Minibinder design against mannose-6-phosphate isomerase

The site on this Nitrososphaerota enzyme consisted largely of β-strands, with nonpolar side chains lying among charged residues and flanking loops. A binder had to cover the greasy surface without stranding polar groups. Structures and outcomes alike were computed, with nothing measured in the lab.

Target: MILLCNLDGPVVEKRPWGHFERFTLNEPVTVKLVYLEGDKRLSLQYHNNRSEFWKVVKGPVRVQLDGDTRLLQTGDTTLIPAKSQHRLEGAGVDAIILEISLGNFDESDIVRIQDDYKRQ

Starting binder: GKEQELLEKKLFATVNKAFDLLDAYLKKRKGLGKKEQEKEAIKAVKKITNLFNNFMKKVDKKNTMILAAARAALQAYKEIFANLLKKDDKLFQ

Computed backbone of the complex, before any changes:
Amino acid sequence: MILLCNLDGPVVEKRPWGHFERFTLNEPVTVKLVYLEGDKRLSLQYHNNRSEFWKVVKGPVRVQLDGDTRLLQTGDTTLIPAKSQHRLEGAGVDAIILEISLGNFDESDIVRIQDDYKRQ
Amino acid sequence: GKEQELLEKKLFATVNKAFDLLDAYLKKRKGLGKKEQEKEAIKAVKKITNLFNNFMKKVDKKNTMILAAARAALQAYKEIFANLLKKDDKLFQ
């Protein structure tokens, strides 16, 4: 059971752009709080087999979705369909995004198109 | 199918309602001392907990995906409130 792997709260995973707290994994859903540093951005990527719901808990943050870039404010939401190219990008202040990913999280399902951190 | 998509939308609506309670707390905490901020945070967390519990009561217990997402989203909100009450909180300064 995923709960047994995380007995005392969320799993913290550090990344070059910040960190995230993961609250579940592969109960055909993954829930994270993503903490993005204001001068950083995630890779531009897509997933073939999952969609995502994003809630901006603390913004502003920029969202790239299929070539469009929008500035989202605290409280804004967006849906990321499977196969859509997407990226979170800092907008000058640290941001927090609640991510609910529907489908199994699998690193092999991630296709990174642009990666500032050479993880392609 | 369509029934699962409707439950997903209701889950997201519940997440949005929980955010409105967080946002209301963030506004209310301004001008409150630390003790009153804690008291109001407990009230907000209770309301958010009730939102998710009421949603989950209406979900078939075999729908483990929606139930896991709801429980995890509730825990994410609790983590936000825990961080807001720390002495050195800089997330919502």

The 93-residue binder met the site with helix 1, helix 3 and a terminal loop. Each variant was made from the best design so far, called the reference.

1. N16D/F19Q/D23E changed helix 1, where Asn16 hydrogen-bonded to target Lys55, Phe19 lay against target Lys55, Val57, Thr74 and Gly75, and Asp23 had no stable partner. The variant was a stronger predicted binder and became the reference. Asp16 formed a salt bridge with Lys55, while Gln19 and Glu23 hydrogen-bonded to the backbone of Val57 and Gly75, respectively. Polar partners probably suited this edge, though no replacement was tested alone.

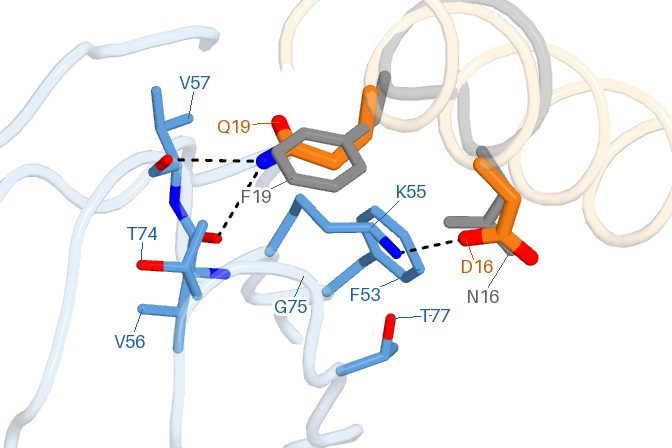
F19Q and N16D near target Lys55, Val57 and Gly75, with old side chains gray, new ones orange and target residues blue. Throughout, dashed lines are the polar contacts of just the one model drawn; the description keeps to bonds found in a majority of the models.

2. L22Y/E23S/A76M replaced Leu22, which grazed target Val57, Glu23, which bonded to target Gly75, and Ala76 of helix 3, which rested on target Phe23 and Leu33. Predicted binding was much weaker. No reliable pose emerged; serine's short reach or crowding by the larger residues may have been responsible.

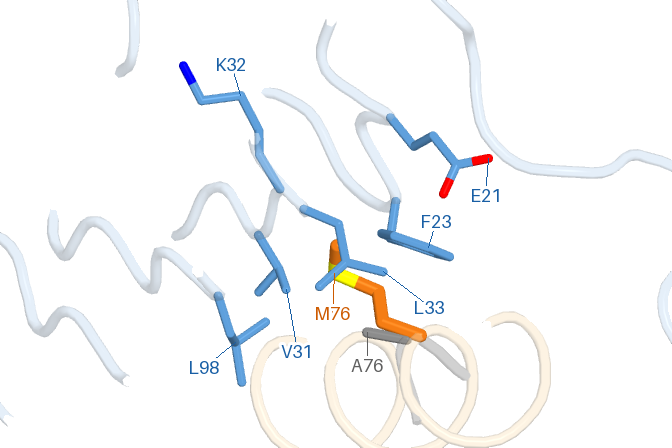
A76M overlaid on the reference pose, near target Phe23, Val31 and Leu33.

3. E23Y/M65F/A73L altered Glu23 again, plus two helix 3 residues: Met65, against target Pro28 and Val29, and Ala73, just reaching target Val31 and Ile100. The computed effect was strongly detrimental. The binder's placement became uncertain, perhaps because the added bulk kept the helices from seating.

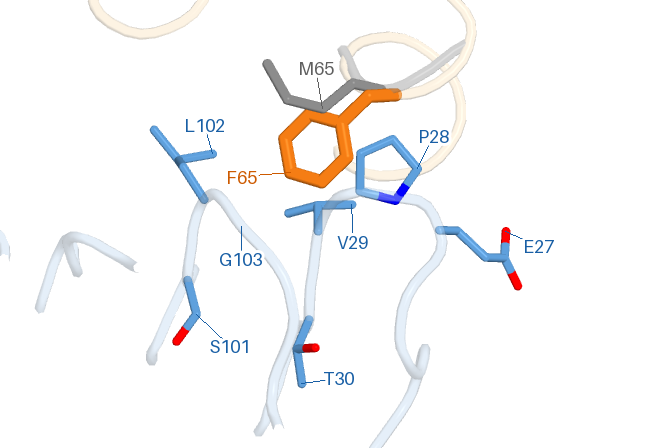
M65F overlaid on the reference pose, near target Pro28, Val29 and Leu102.

4. A68N/E79I changed helix 3, where Ala68 skimmed target Thr24, Glu27 and Val29, and Glu79 touched target Phe23, Leu33 and the like-charged Glu21. The pair was predicted to favor complex formation and was carried into the new reference. Asn68 hydrogen-bonded to the Glu27 backbone, and Ile79 packed against target Pro10 and Phe23. The new bond, relief of charge repulsion, or both could explain the gain.

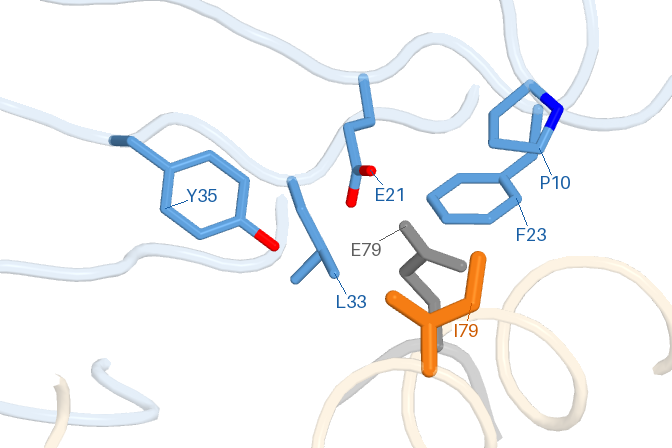
E79I beside target Pro10, Glu21 and Phe23.

5. Q19W/A76F replaced Gln19, bonded to the target Val57 backbone, and Ala76, over target Phe23 and Leu33. The variant was a far weaker predicted binder. Both rings reached target Leu98, but the pose shifted, Gln19's bond disappeared and binder Val15 left target Phe53 and Lys55. The rings probably did not fit the original arrangement.

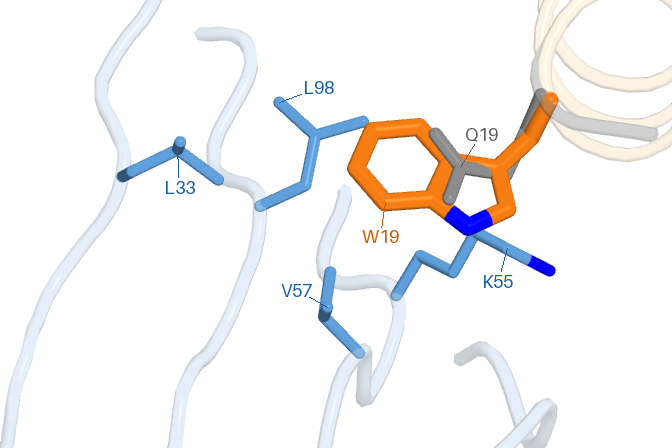
Q19W near target Lys55, Val57 and Leu98, with the old binder overlaid on the new pose.

6. F12M/R71L replaced Phe12 of helix 1, lying on target Phe53, Leu79 and Leu102, and Arg71 of helix 3, which had no lasting contact. The binder was expected to bind much less strongly. Met12 kept only Phe53, and Leu71 merely brushed target Cys5. A broad ring likely covered the nonpolar patch better than a flexible chain.

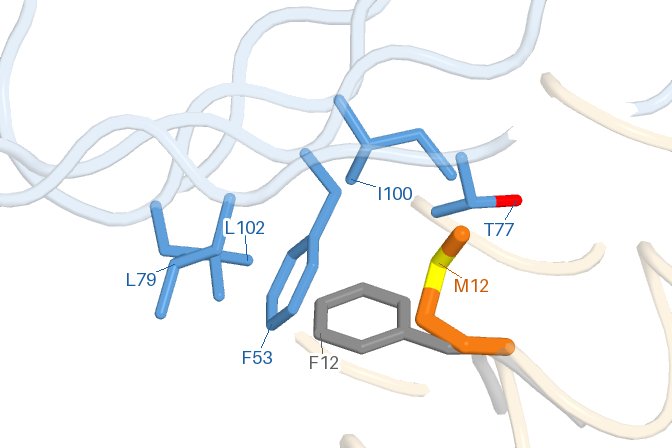
F12M near target Phe53, Leu79 and Leu102.

7. E23H/N68W/Q75R replaced Glu23 and Asn68, bonded to the target backbone at Gly75 and Glu27, and Gln75 of helix 3, on target Phe23. The computed verdict was sharply unfavorable. Arg75 kept its contact, but His23 had no steady partner and Trp68 made only glancing contacts. Losing both hydrogen bonds was a plausible cause.

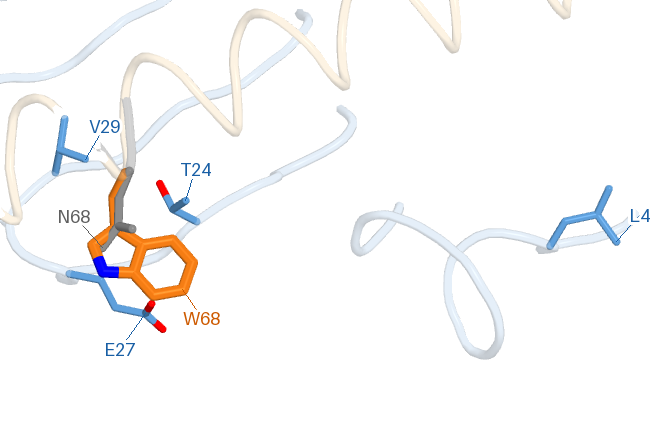
N68W near target Thr24, Glu27 and Val29.

8. M65F/A69T enlarged Met65, now on target Pro28 and Leu102, and Ala69, one turn along on target Val29. The pair was predicted to strongly disfavor complex formation. Phe65 added Val29 and Thr69 added target Ile100, while binder Phe12 lost target Leu79. The extra contacts may have reflected crowding.

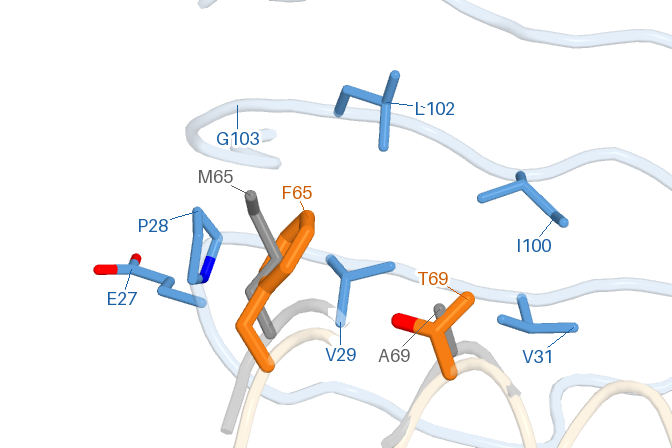
M65F and A69T near target Pro28, Val29, Ile100 and Leu102.

9. E8Y/N68G/I79Y changed Glu8 of helix 1, on target Leu102, Asn68, bonded to target Glu27, and Ile79, on target Pro10 and Phe23. The variant was a much poorer predicted binder. Both tyrosines retained the old contacts, but Gly68 lost the hydrogen bond and may also have loosened the helix.

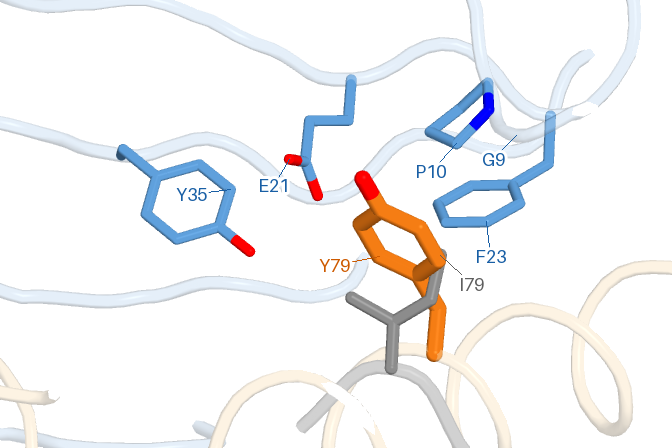
I79Y beside target Pro10, Glu21 and Phe23.

10. F12Y/I79R replaced Phe12, on target Phe53, Leu79 and Leu102, and Ile79, on target Pro10 and Phe23. The variant was expected to bind about as strongly, and the reference stayed. Tyr12 lost Leu102, while Arg79 kept both contacts and formed a salt bridge with target Glu21. Either both replacements were tolerated or their effects cancelled.

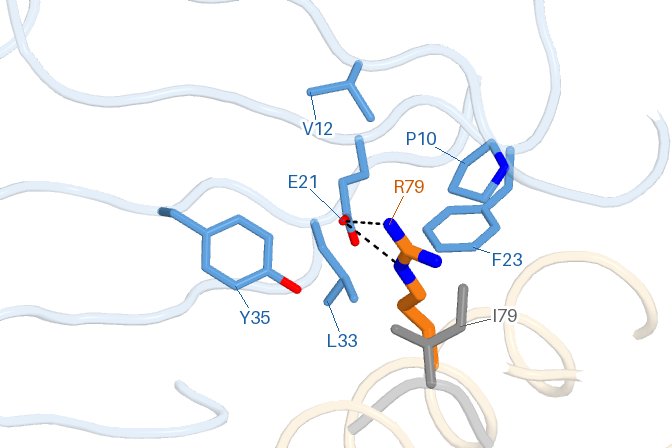
I79R beside target Pro10, Glu21 and Phe23.

11. I79M/L91V changed Ile79, again on target Pro10 and Phe23, and Leu91 of the terminal loop, on target Tyr35 and Ile96. The computed effect was negligible, and neither replacement was kept. Met79 retained only Pro10 and Val91 only Ile96, suggesting that the lost contacts mattered little.

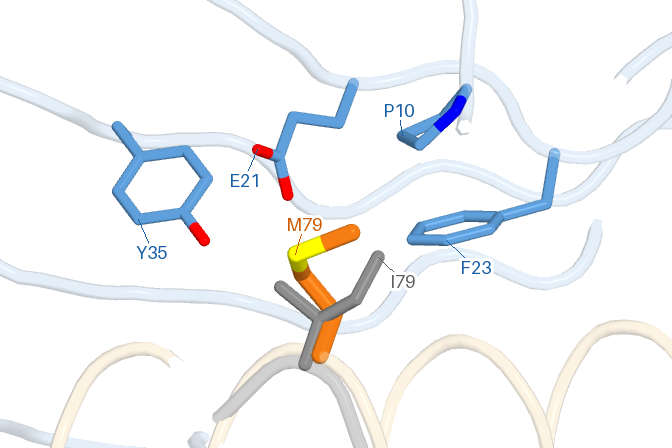
I79M near target Pro10 and Phe23.

12. N68M/A69E/Q75F altered helix 3 residues that met the target at the Glu27 backbone, Val29 and Phe23, respectively. The combination was predicted to hinder complex formation severely. No dependable pose was found. Methionine could not supply Asn68's bond, and Glu69 may have forced a charge against a nonpolar surface.

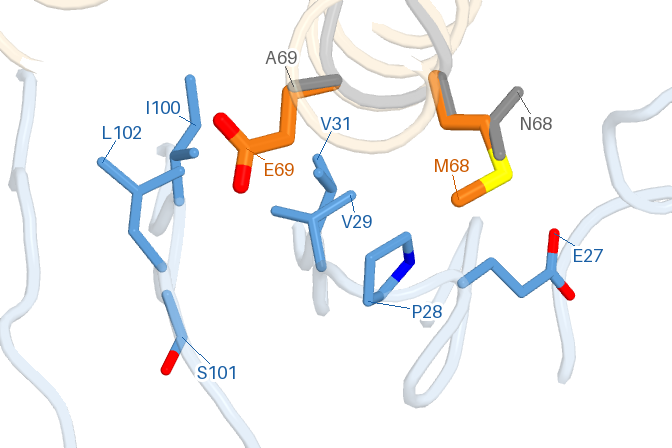
N68M and A69E overlaid on the reference pose, near target Glu27, Val29 and Ile100.

13. Q19Y/A72G replaced Gln19, bonded to the target Val57 backbone, and Ala72 of helix 3, on target Val31. The variant was a weaker predicted binder. Tyr19 reached target Thr74, but the backbone bonds from binder positions 19 and 23 both vanished, and Gly72 scarcely touched Val31. The ring may have displaced Glu23.

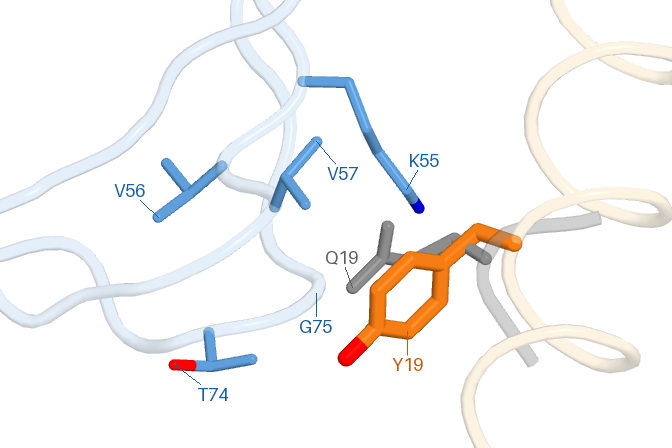
Q19Y near target Lys55, Val57, Thr74 and Gly75.

14. F12Y/E23W/T64G changed Phe12, on the target's Phe53 patch, Glu23, bonded to target Gly75, and Thr64 of helix 3, which brushed target Glu27 and Pro28. Predicted binding fell steeply. Tyr12 again lost target Leu102, Trp23 touched target Thr74 without a hydrogen bond, and Gly64 had no stable contact. Since F12Y had appeared in a neutral variant, the other two were likelier causes.

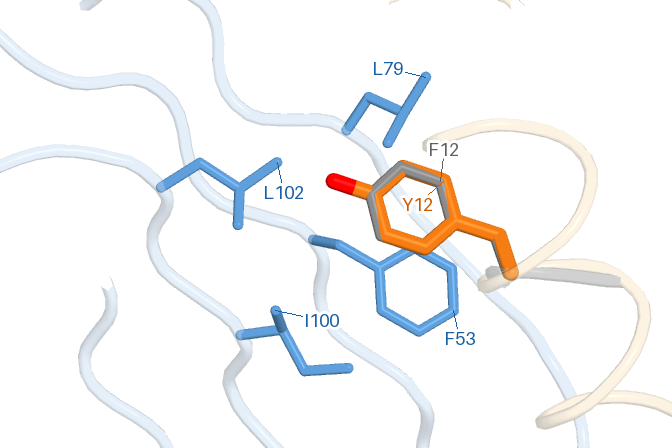
F12Y near target Phe53, Leu79 and Leu102.

15. M65Y/F92Y replaced Met65, on target Pro28 and Leu102, and Phe92 of the terminal loop, on target Val57, Lys58 and Ile96. The computed effect was highly detrimental. Tyr65 added target Val29, while Tyr92 traded packing on Val57 and Ile96 for a bond to the Val57 backbone. Crowding at binder position 65 or lost nonpolar cover may have outweighed that bond.

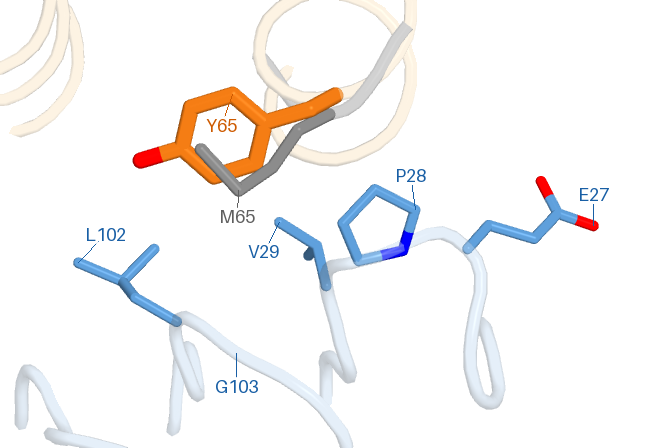
M65Y near target Pro28, Val29 and Leu102.

16. A69L/R71M/N83W replaced Ala69, on target Val29, Arg71, with no steady partner, and Asn83, which grazed target Tyr35, all in helix 3. The set was predicted to greatly disfavor complex formation. No trustworthy pose remained to show why, though excess bulk at binder position 69 would fit its other variants.

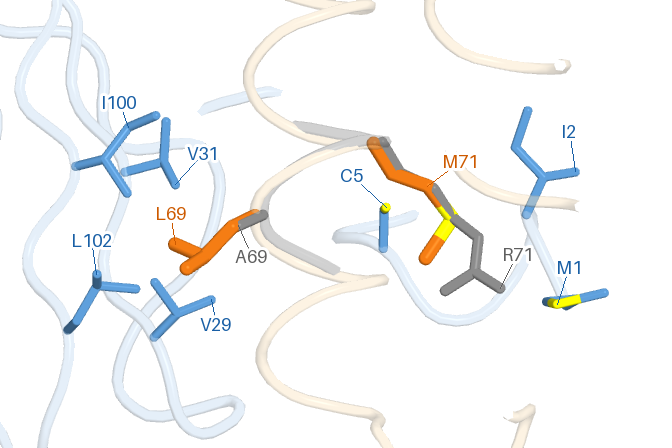
A69L and R71M overlaid on the reference pose, near target Cys5, Val29 and Ile100.

The best design was variant 4, carrying N16D/F19Q/D23E/A68N/E79I. It had a confidently modelled interface and far better predicted binding than the start.

Final binder: GKEQELLEKKLFATVDKAQDLLEAYLKKRKGLGKKEQEKEAIKAVKKITNLFNNFMKKVDKKNTMILNAARAALQAYKIIFANLLKKDDKLFQ

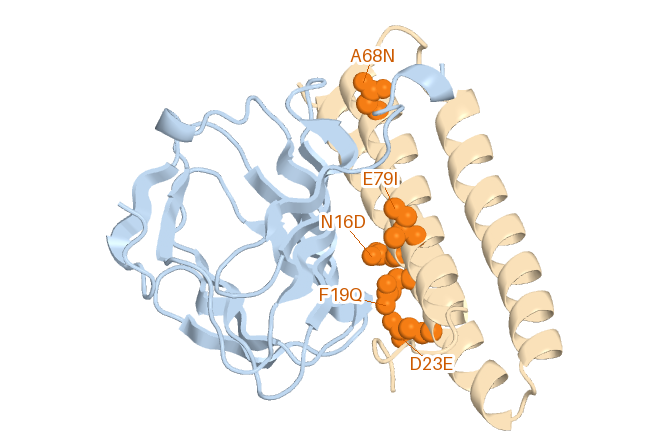
The final complex, with the target pale blue, the binder pale orange and side chains differing from the start as orange spheres.

Replacements always came in groups, so preferences at single positions remained inferences. The predictions favored a close-fitting nonpolar center bordered by polar bonds. At the border, the binder did best with Asp16 facing target Lys55, and with Gln19, Glu23 and Asn68 bonding to the target backbone at Val57, Gly75 and Glu27. For nonpolar cover, they favored an aromatic ring at binder position 12 over target Phe53, Met65 against target Pro28, Phe92 on target Val57 and Ile96, and small alanines at binder positions 69, 72 and 76. Binder position 79, near target Glu21, accepted isoleucine, methionine or arginine, and was probably better without a negative charge. The changes to avoid were rings at binder positions 19, 23 and 65, larger residues at 69 and 76, glycine in helix 3, and loss of the hydrogen bonds to the target backbone.